How do you get a small helical protein to settle on a surface where aromatic rings and charged groups lie side by side? Rings offer nonpolar area to cover, but covering a charge costs it its water, and something has to make up for that. This is the problem posed by our target, a B30.2/SPRY domain-containing protein from Percomorphaceae. Every structure and binding effect here is a computed prediction, and none has been measured.

Here is the target: SASVGGLHWFRSTSGPSAWVAIREARPRCHRPVLTKFLLNYPSLSALSESTHSSSINIRPLRYFEDVTAAVSELRDQLQDLLRETGTNISLAVTGVDVLLSELEPKTRAGFLKYSREITLDPNTVNGYLLLSEGNRRITFMNQQQSYPDHPDRFTDWFQVLSRESLTGRCYWEVEWRGEGVYVAVSYKNIIRAGDSKICLFGFNDKSWSLFCYRNSYTFCHNDIQTPVSGPVSSRVGVYLDHRAGILSFYSVSDTMTLLHRVQTTFTQPLYAGVWVHYVHGEELSHPGRTQSRAAAPPRREEPVEVARASGQDAS

And here is the starting minibinder, 68 residues long: DEEEEEEFEEKLEELTDEFLEELAEAGDNPPERFFLKSRFAIRLHKLGRRFPGFGPIFRNSFKLLFFF

Here is the predicted structure of the unmutated complex.
Amino acid sequence: SASVGGLHWFRSTSGPSAWVAIREARPRCHRPVLTKFLLNYPSLSALSESTHSSSINIRPLRYFEDVTAAVSELRDQLQDLLRETGTNISLAVTGVDVLLSELEPKTRAGFLKYSREITLDPNTVNGYLLLSEGNRRITFMNQQQSYPDHPDRFTDWFQVLSRESLTGRCYWEVEWRGEGVYVAVSYKNIIRAGDSKICLFGFNDKSWSLFCYRNSYTFCHNDIQTPVSGPVSSRVGVYLDHRAGILSFYSVSDTMTLLHRVQTTFTQPLYAGVWVHYVHGEELSHPGRTQSRAAAPPRREEPVEVARASGQDAS
Amino acid sequence: DEEEEEEFEEKLEELTDEFLEELAEAGDNPPERFFLKSRFAIRLHKLGRRFPGFGPIFRNSFKLLFFF
């Protein structure tokens, strides 16, 4: 039926909704390289089983990268065995163990041991955000949801904090869809009410955020915005080492690319945070102008017609 | 009733004019534009709660978020 003023107000479930999901990083299928290496080099496989290898020979390297990976895996296995016997001695096969324990992970596989299950806190979530997937996803809604009053709730900005504090070394991923998202860590004592900028993640000295928007990233802390270059992805990885004061953001796809690294001192427990706002995100394109078509060549030519504002469409 | 409608339209116009002025001052700054749009949405929802009988007119104001 016709709407007042000739507009039809739809609340379509088919329209894309802005959502953000906190994801725990998980192992890929397997590690076929080490398995294939051990199957192809039985003497190394036998060494991994044996306890009396007094005649260990270092065979000539044929594939340096494969051998390096295999040595690293054997070192990890040896550390596990020593841990079971109650020793606290770090086994230094070549001194690599000490270096690895001091270095940040560089690959997604290296981040897996710091992966954390993180859920979003229903007591802090703004009323316009719908929690789903066991409190791991928020979806922006145009209508306020039925959450009980709570003193920790963000009552104005569309933000939420994790339920868990982030201790030690933590890695998690944020998958998002919509116009944009802020991916953040924050102390708990940020302001929850009011529409002032100081209440937003990254716009105060108590939070750090990465703004992800279409083809760009912007890091923000204490209202200082730093543009960041990096590959486009709907998945951002976040690594935190609280003790060392390290916070890193990554673009995650088939590869991981460091977007921004922060070195600072954290003096309070940190929580994961996200801020999202989406009101019909893909409808931000002008109604008669979509990016899915042949972009202007050249075009050109002169824009004789200031705008075909009366053009098409209307319906 | 007409006084209430006039008050609503006046407050909506003030809010909209302020938003558009702030958006023009922000220029091409995606984080700032995102902030301004979000604050406008918050303020529109508050106005709509104060004047609940004017929902349909209110929907046109939300469309400004899509053009900017």

At the outset, the binder's second helix makes most of the contacts. Its F34, F35 and I42 lie against target aromatics, while its E32, R43 and K46 form salt bridges with the target's K197, D195 and D156, respectively. Each trial starts from the best design so far, which I call the current lead.

We begin with F66A, and the variant seems, in the prediction, to bind about as strongly as the starting design. In the binder's third helix, F66 rests on target V279, H280 and L284, whereas alanine only grazes target L284 and S285. The ring's contacts are apparently dispensable, but with no gain, F66 stays.

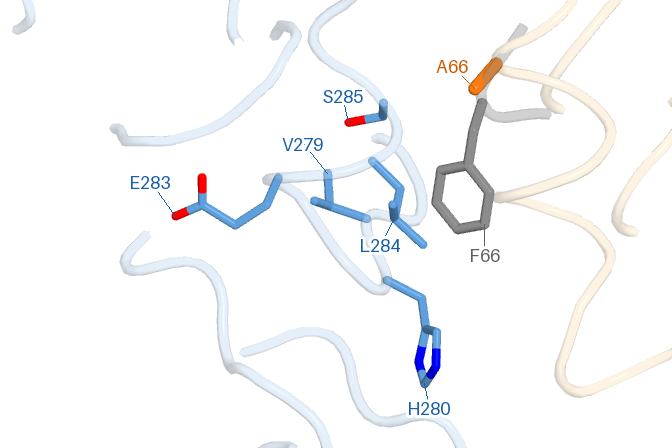
F66A near target V279, H280 and L284, with the old side chain gray, the new one orange and target residues blue. Dashes in these pictures mark polar contacts in a single prediction; some don't hold up in repeat predictions, and the text doesn't count them.

Following F68Q, the complex shows essentially unchanged predicted binding. This last binder residue has no steady partner as phenylalanine, and as glutamine it merely brushes target S12, S14 and L284. We keep the starting design.

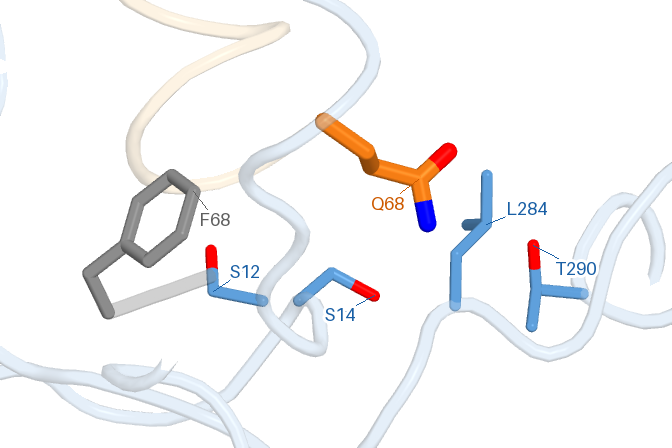
F68Q near target S12, S14 and L284, with the old binder laid onto the new pose.

For E22G, P31R and S38N together, the model predicts improved binding. Binder position 22, in the first helix, has no lasting contact either way. In the second helix, R31 keeps proline's contacts with target F211 and T218, reaches Q225 and hydrogen-bonds to T218. Binder N38 adds target F158 and W275 to serine's W157 and H277, and hydrogen-bonds to the backbone of target Y278. Either new bond could help, though we cannot divide the credit. All three mutations enter the current lead.

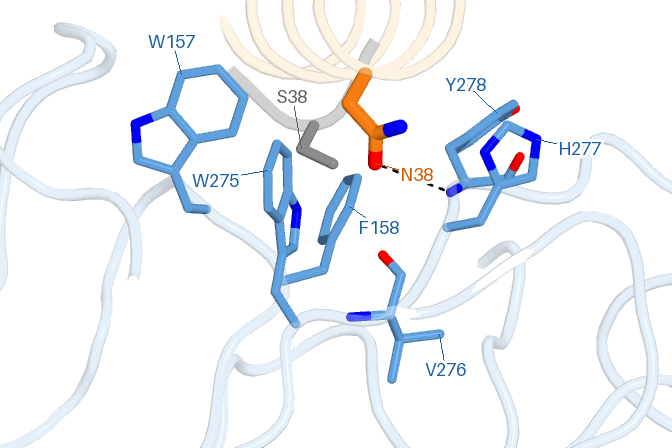
S38N among target W157, F158, W275, H277 and Y278.

The variant with F34G, R59H and F62Y is predicted to bind far less strongly than the current lead. Beforehand, binder F34 nestles among target G180, Y182, F211, W275 and H277, binder F62 touches target Y278 and H280, and binder R59 has no steady partner. The variant cannot be placed reliably, so its contacts are unknown. I suspect the glycine, which removes a well-surrounded ring and tends to loosen helices, but the trial does not isolate it. We drop all three.

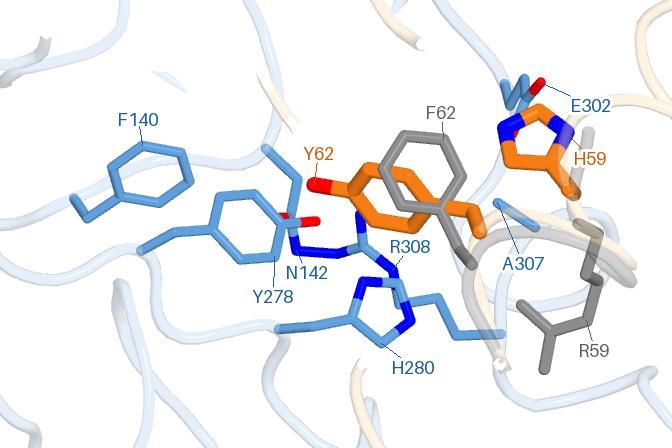
R59H and F62Y, with the variant laid onto the earlier pose near target F140, N142, Y278 and H280.

After F62M, computed binding is about the same. Methionine in the binder's third helix gives up the ring's contacts with target Y278 and H280, which suggests that they contribute little at this stage. The current lead keeps F62.

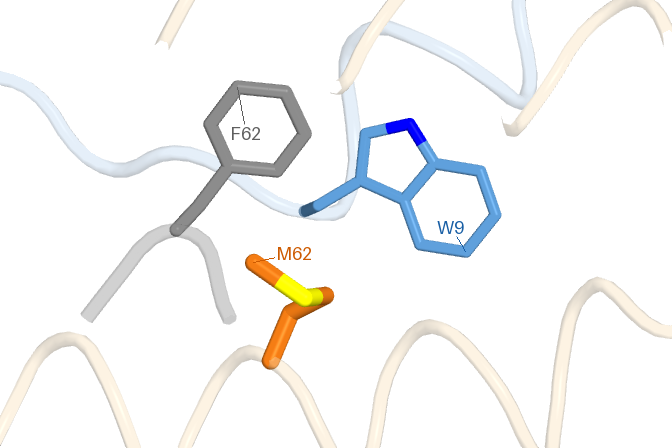
F62M with target W9, the old binder laid onto the new pose.

With R31K, N38D and R49V, the model reports impaired binding. Binder K31 loses the hydrogen bond to target T218 and lies against Y182, F203, F211 and Q225. Binder D38 keeps the bond to the target's Y278 backbone and adds others to W275 and H277, while binder V49 loses a faint touch on target Y128. Why might extra hydrogen bonds not suffice? Perhaps burying a carboxylate among rings costs more than they return, although binder F34 also changes partners as the pose shifts. None of these is kept.

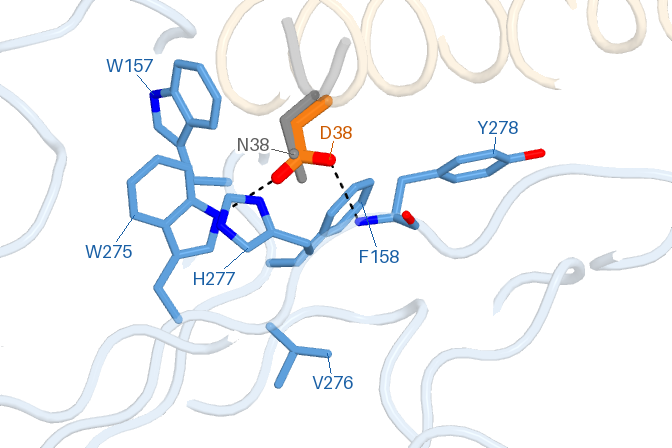
N38D among target W157, F158, W275, H277 and Y278.

It seems from the model that the K37Q, R39F and H45Y variant binds less strongly than the current lead. Along the binder's second helix, Q37 loses a glancing contact with target H277. Binder F39 still meets target W157 but sets an uncharged ring beside D195, plausibly a poor exchange for arginine. Binder Y45 trades histidine's hydrogen bond to target Y128 for one to N142, and lies against Y128 and F140. Any of these could be responsible, and we leave them behind.

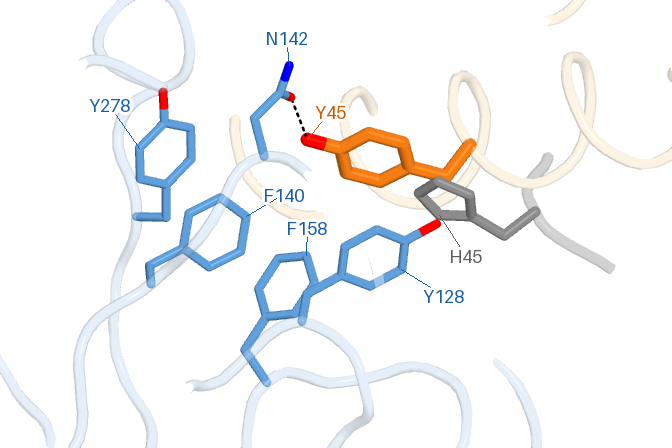
H45Y near target Y128, F140 and N142.

Following F8I, the modelled complex shows improved binding. Neither side chain at this position in the binder's first helix holds a target contact, so local contacts do not explain the result. The pose shifts, bringing binder F58 onto target L7 and binder R59 into a salt bridge with target E283, so the effect may be indirect. I8 joins the current lead.

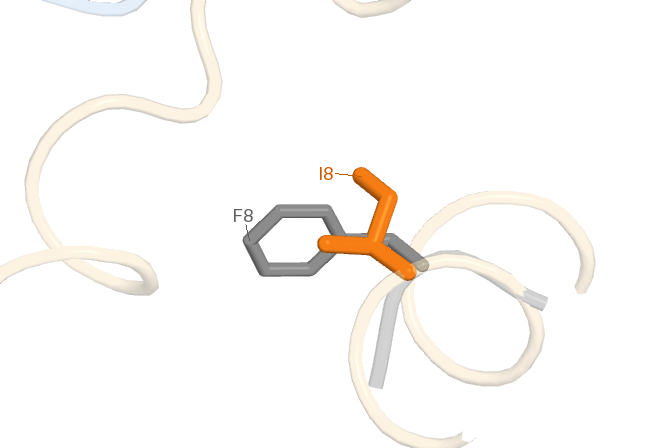
F8I, with the old binder laid onto the new pose and no target residue close enough to draw.

For R31V, F35Y and P52S, the prediction is improved binding. Binder R31 by now touches target F211 and Q225; valine keeps both and adds F203 and T218, and a compact nonpolar group may suit those rings. Binder Y35 retains target W157, K197 and L200 but loses W275. In a binder loop, S52 gives up proline's fleeting contact with target G5 and G6. Binder E32 also gains a hydrogen bond to target Q225. We carry all three forward without knowing their separate effects.

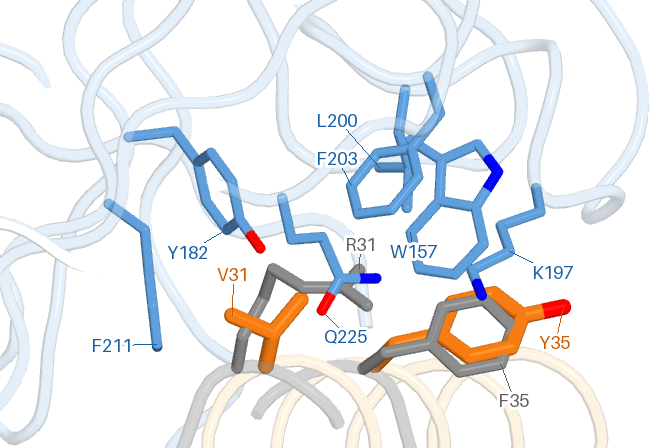
R31V and F35Y with target W157, K197, L200, F203, F211 and Q225.

The N38T variant is expected to bind less strongly than the current lead. Threonine sits against target W157, F158 and W275, but loses asparagine's contact with H277 and its hydrogen bond to the Y278 backbone. This mutation stands alone, and a reasonable inference is that the short, branched side chain cannot reach where the amide does. N38 stays.

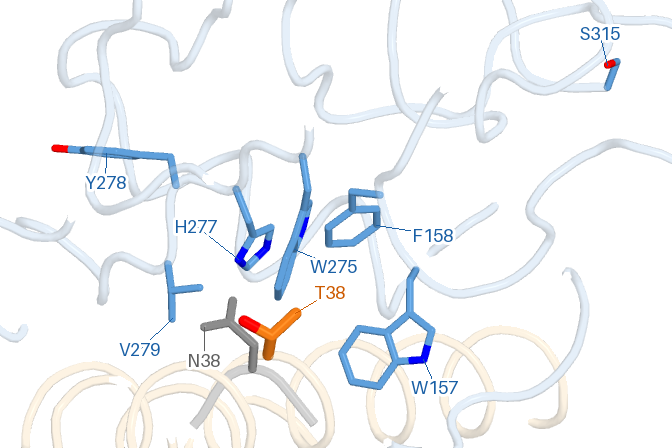
N38T among target W157, F158, W275, H277 and Y278.

With F68Q, now made on the current lead, the complex shows much the same predicted binding. Neither residue engages the target steadily from the binder's tail. A salt bridge reappears between binder R59 and target E283 without evident benefit, and we retain F68.

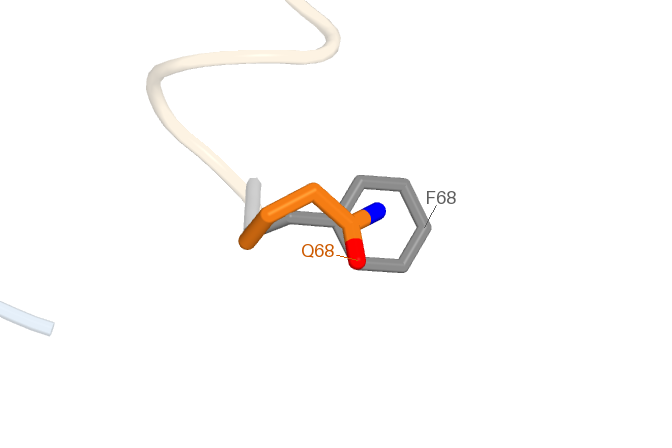
F68Q, with the old binder laid onto the new pose and no target residue within drawing distance.

For N38M, H45K and F66W, the model gives impaired binding. Binder M38 fits against target W157, F158, W275 and H277 but lacks the bond to the Y278 backbone. Binder H45, which now hydrogen-bonds to target Y278, becomes a lysine resting on target Y128. Binder W66 gains target H280 where phenylalanine has no firm contact. The lost hydrogen bonds may outweigh the added packing, and the set is discarded.

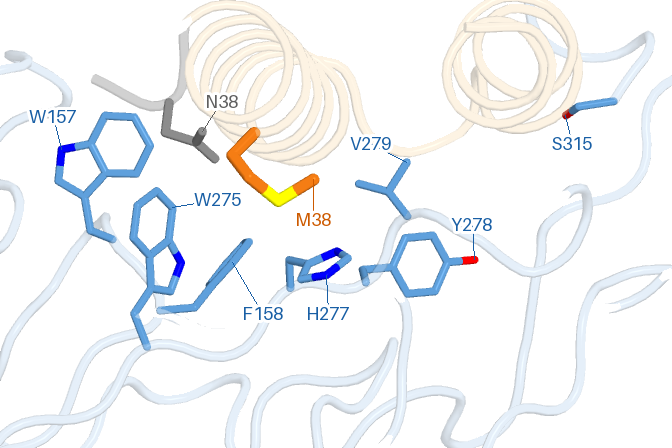
N38M among target W157, F158, W275, H277 and Y278.

The P30T, A41V and H45T variant appears, as computed, to bind less strongly than the current lead. Binder positions 30 and 41 keep their respective target partners, Y213 and Y278. Binder T45, however, loses histidine's hold on Y278 and only skims target G5, L7 and Y128. Threonine may be too short there, and all three new residues are beta-branched, which can strain a helix. The current lead stands.

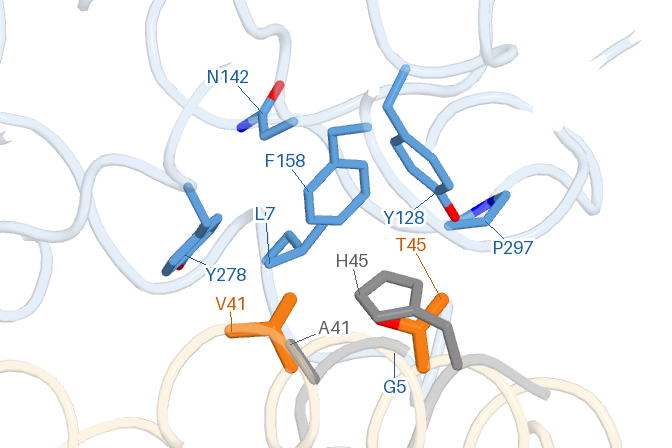
H45T and A41V near target G5, L7, Y128, F158 and Y278.

Following Y35F, R39K and R49A, predicted binding is greatly impaired. Binder F35 keeps tyrosine's target partners, K39 keeps target W157 and adds D195, and A49 loses only light touches on target Y128 and Q144. The salt bridge from binder K46 to target D195 disappears too, but these changes hardly explain so large a drop. We keep none of them.

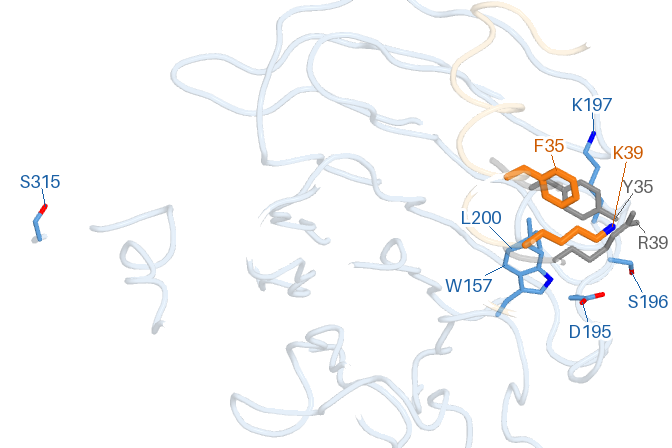
Y35F and R39K near target W157, D195, K197 and L200.

For H45L, the model predicts improved binding. Leucine gives up histidine's hydrogen bond to target Y278 but stays against that residue, and also reaches target Y128 and F158. A nonpolar side chain seems to fit this aromatic corner well. As the pose adjusts, binder R59 pairs with target E283 and binder F62 meets Y278. L45 is carried forward.

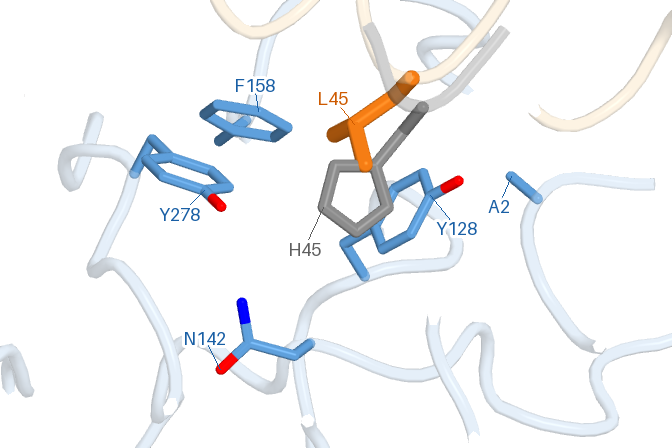
H45L among target Y128, F158 and Y278.

That gives us the best design overall, carrying F8I, E22G, P31V, F35Y, S38N, H45L and P52S. It is predicted to bind far better than the start, with a confidently modelled interface.

Its sequence is: DEEEEEEIEEKLEELTDEFLEGLAEAGDNPVERFYLKNRFAIRLLKLGRRFSGFGPIFRNSFKLLFFF

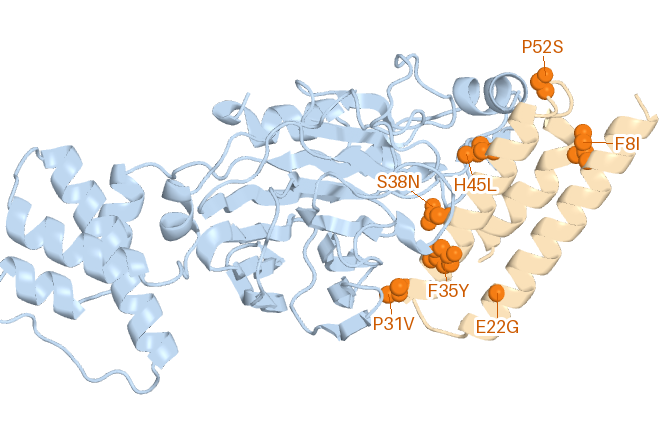
The whole final complex, with the target pale blue, the binder pale orange and side chains that differ from the start as orange spheres.

So what does this target want? The predictions favor a helix that covers its aromatics with nonpolar side chains: a compact V31 against target F203 and F211, the F34 ring among target Y182, F211 and W275, Y35 and I42 on target W157, and L45 between target Y128, F158 and Y278. Within that face they favor a neutral amide, binder N38, bonded to the target's Y278 backbone. The evidence is cleanest at binder positions 38 and 45, where single mutations change the outcome. Around the edge, the favored design pairs binder E32 with target K197, and binder K37, R43, K46 and R59 with the target's acidic E179, D195, D156 and E283.

The predictions argue against threonine at binder position 38. Less certainly, because these come in combinations, they argue against aspartate or methionine there, glycine at 34, replacing R39, and tyrosine, lysine or threonine at 45. They are largely indifferent to the single mutations at binder positions 62, 66 and 68, yet favor isoleucine at 8, so a residue away from the interface can still matter.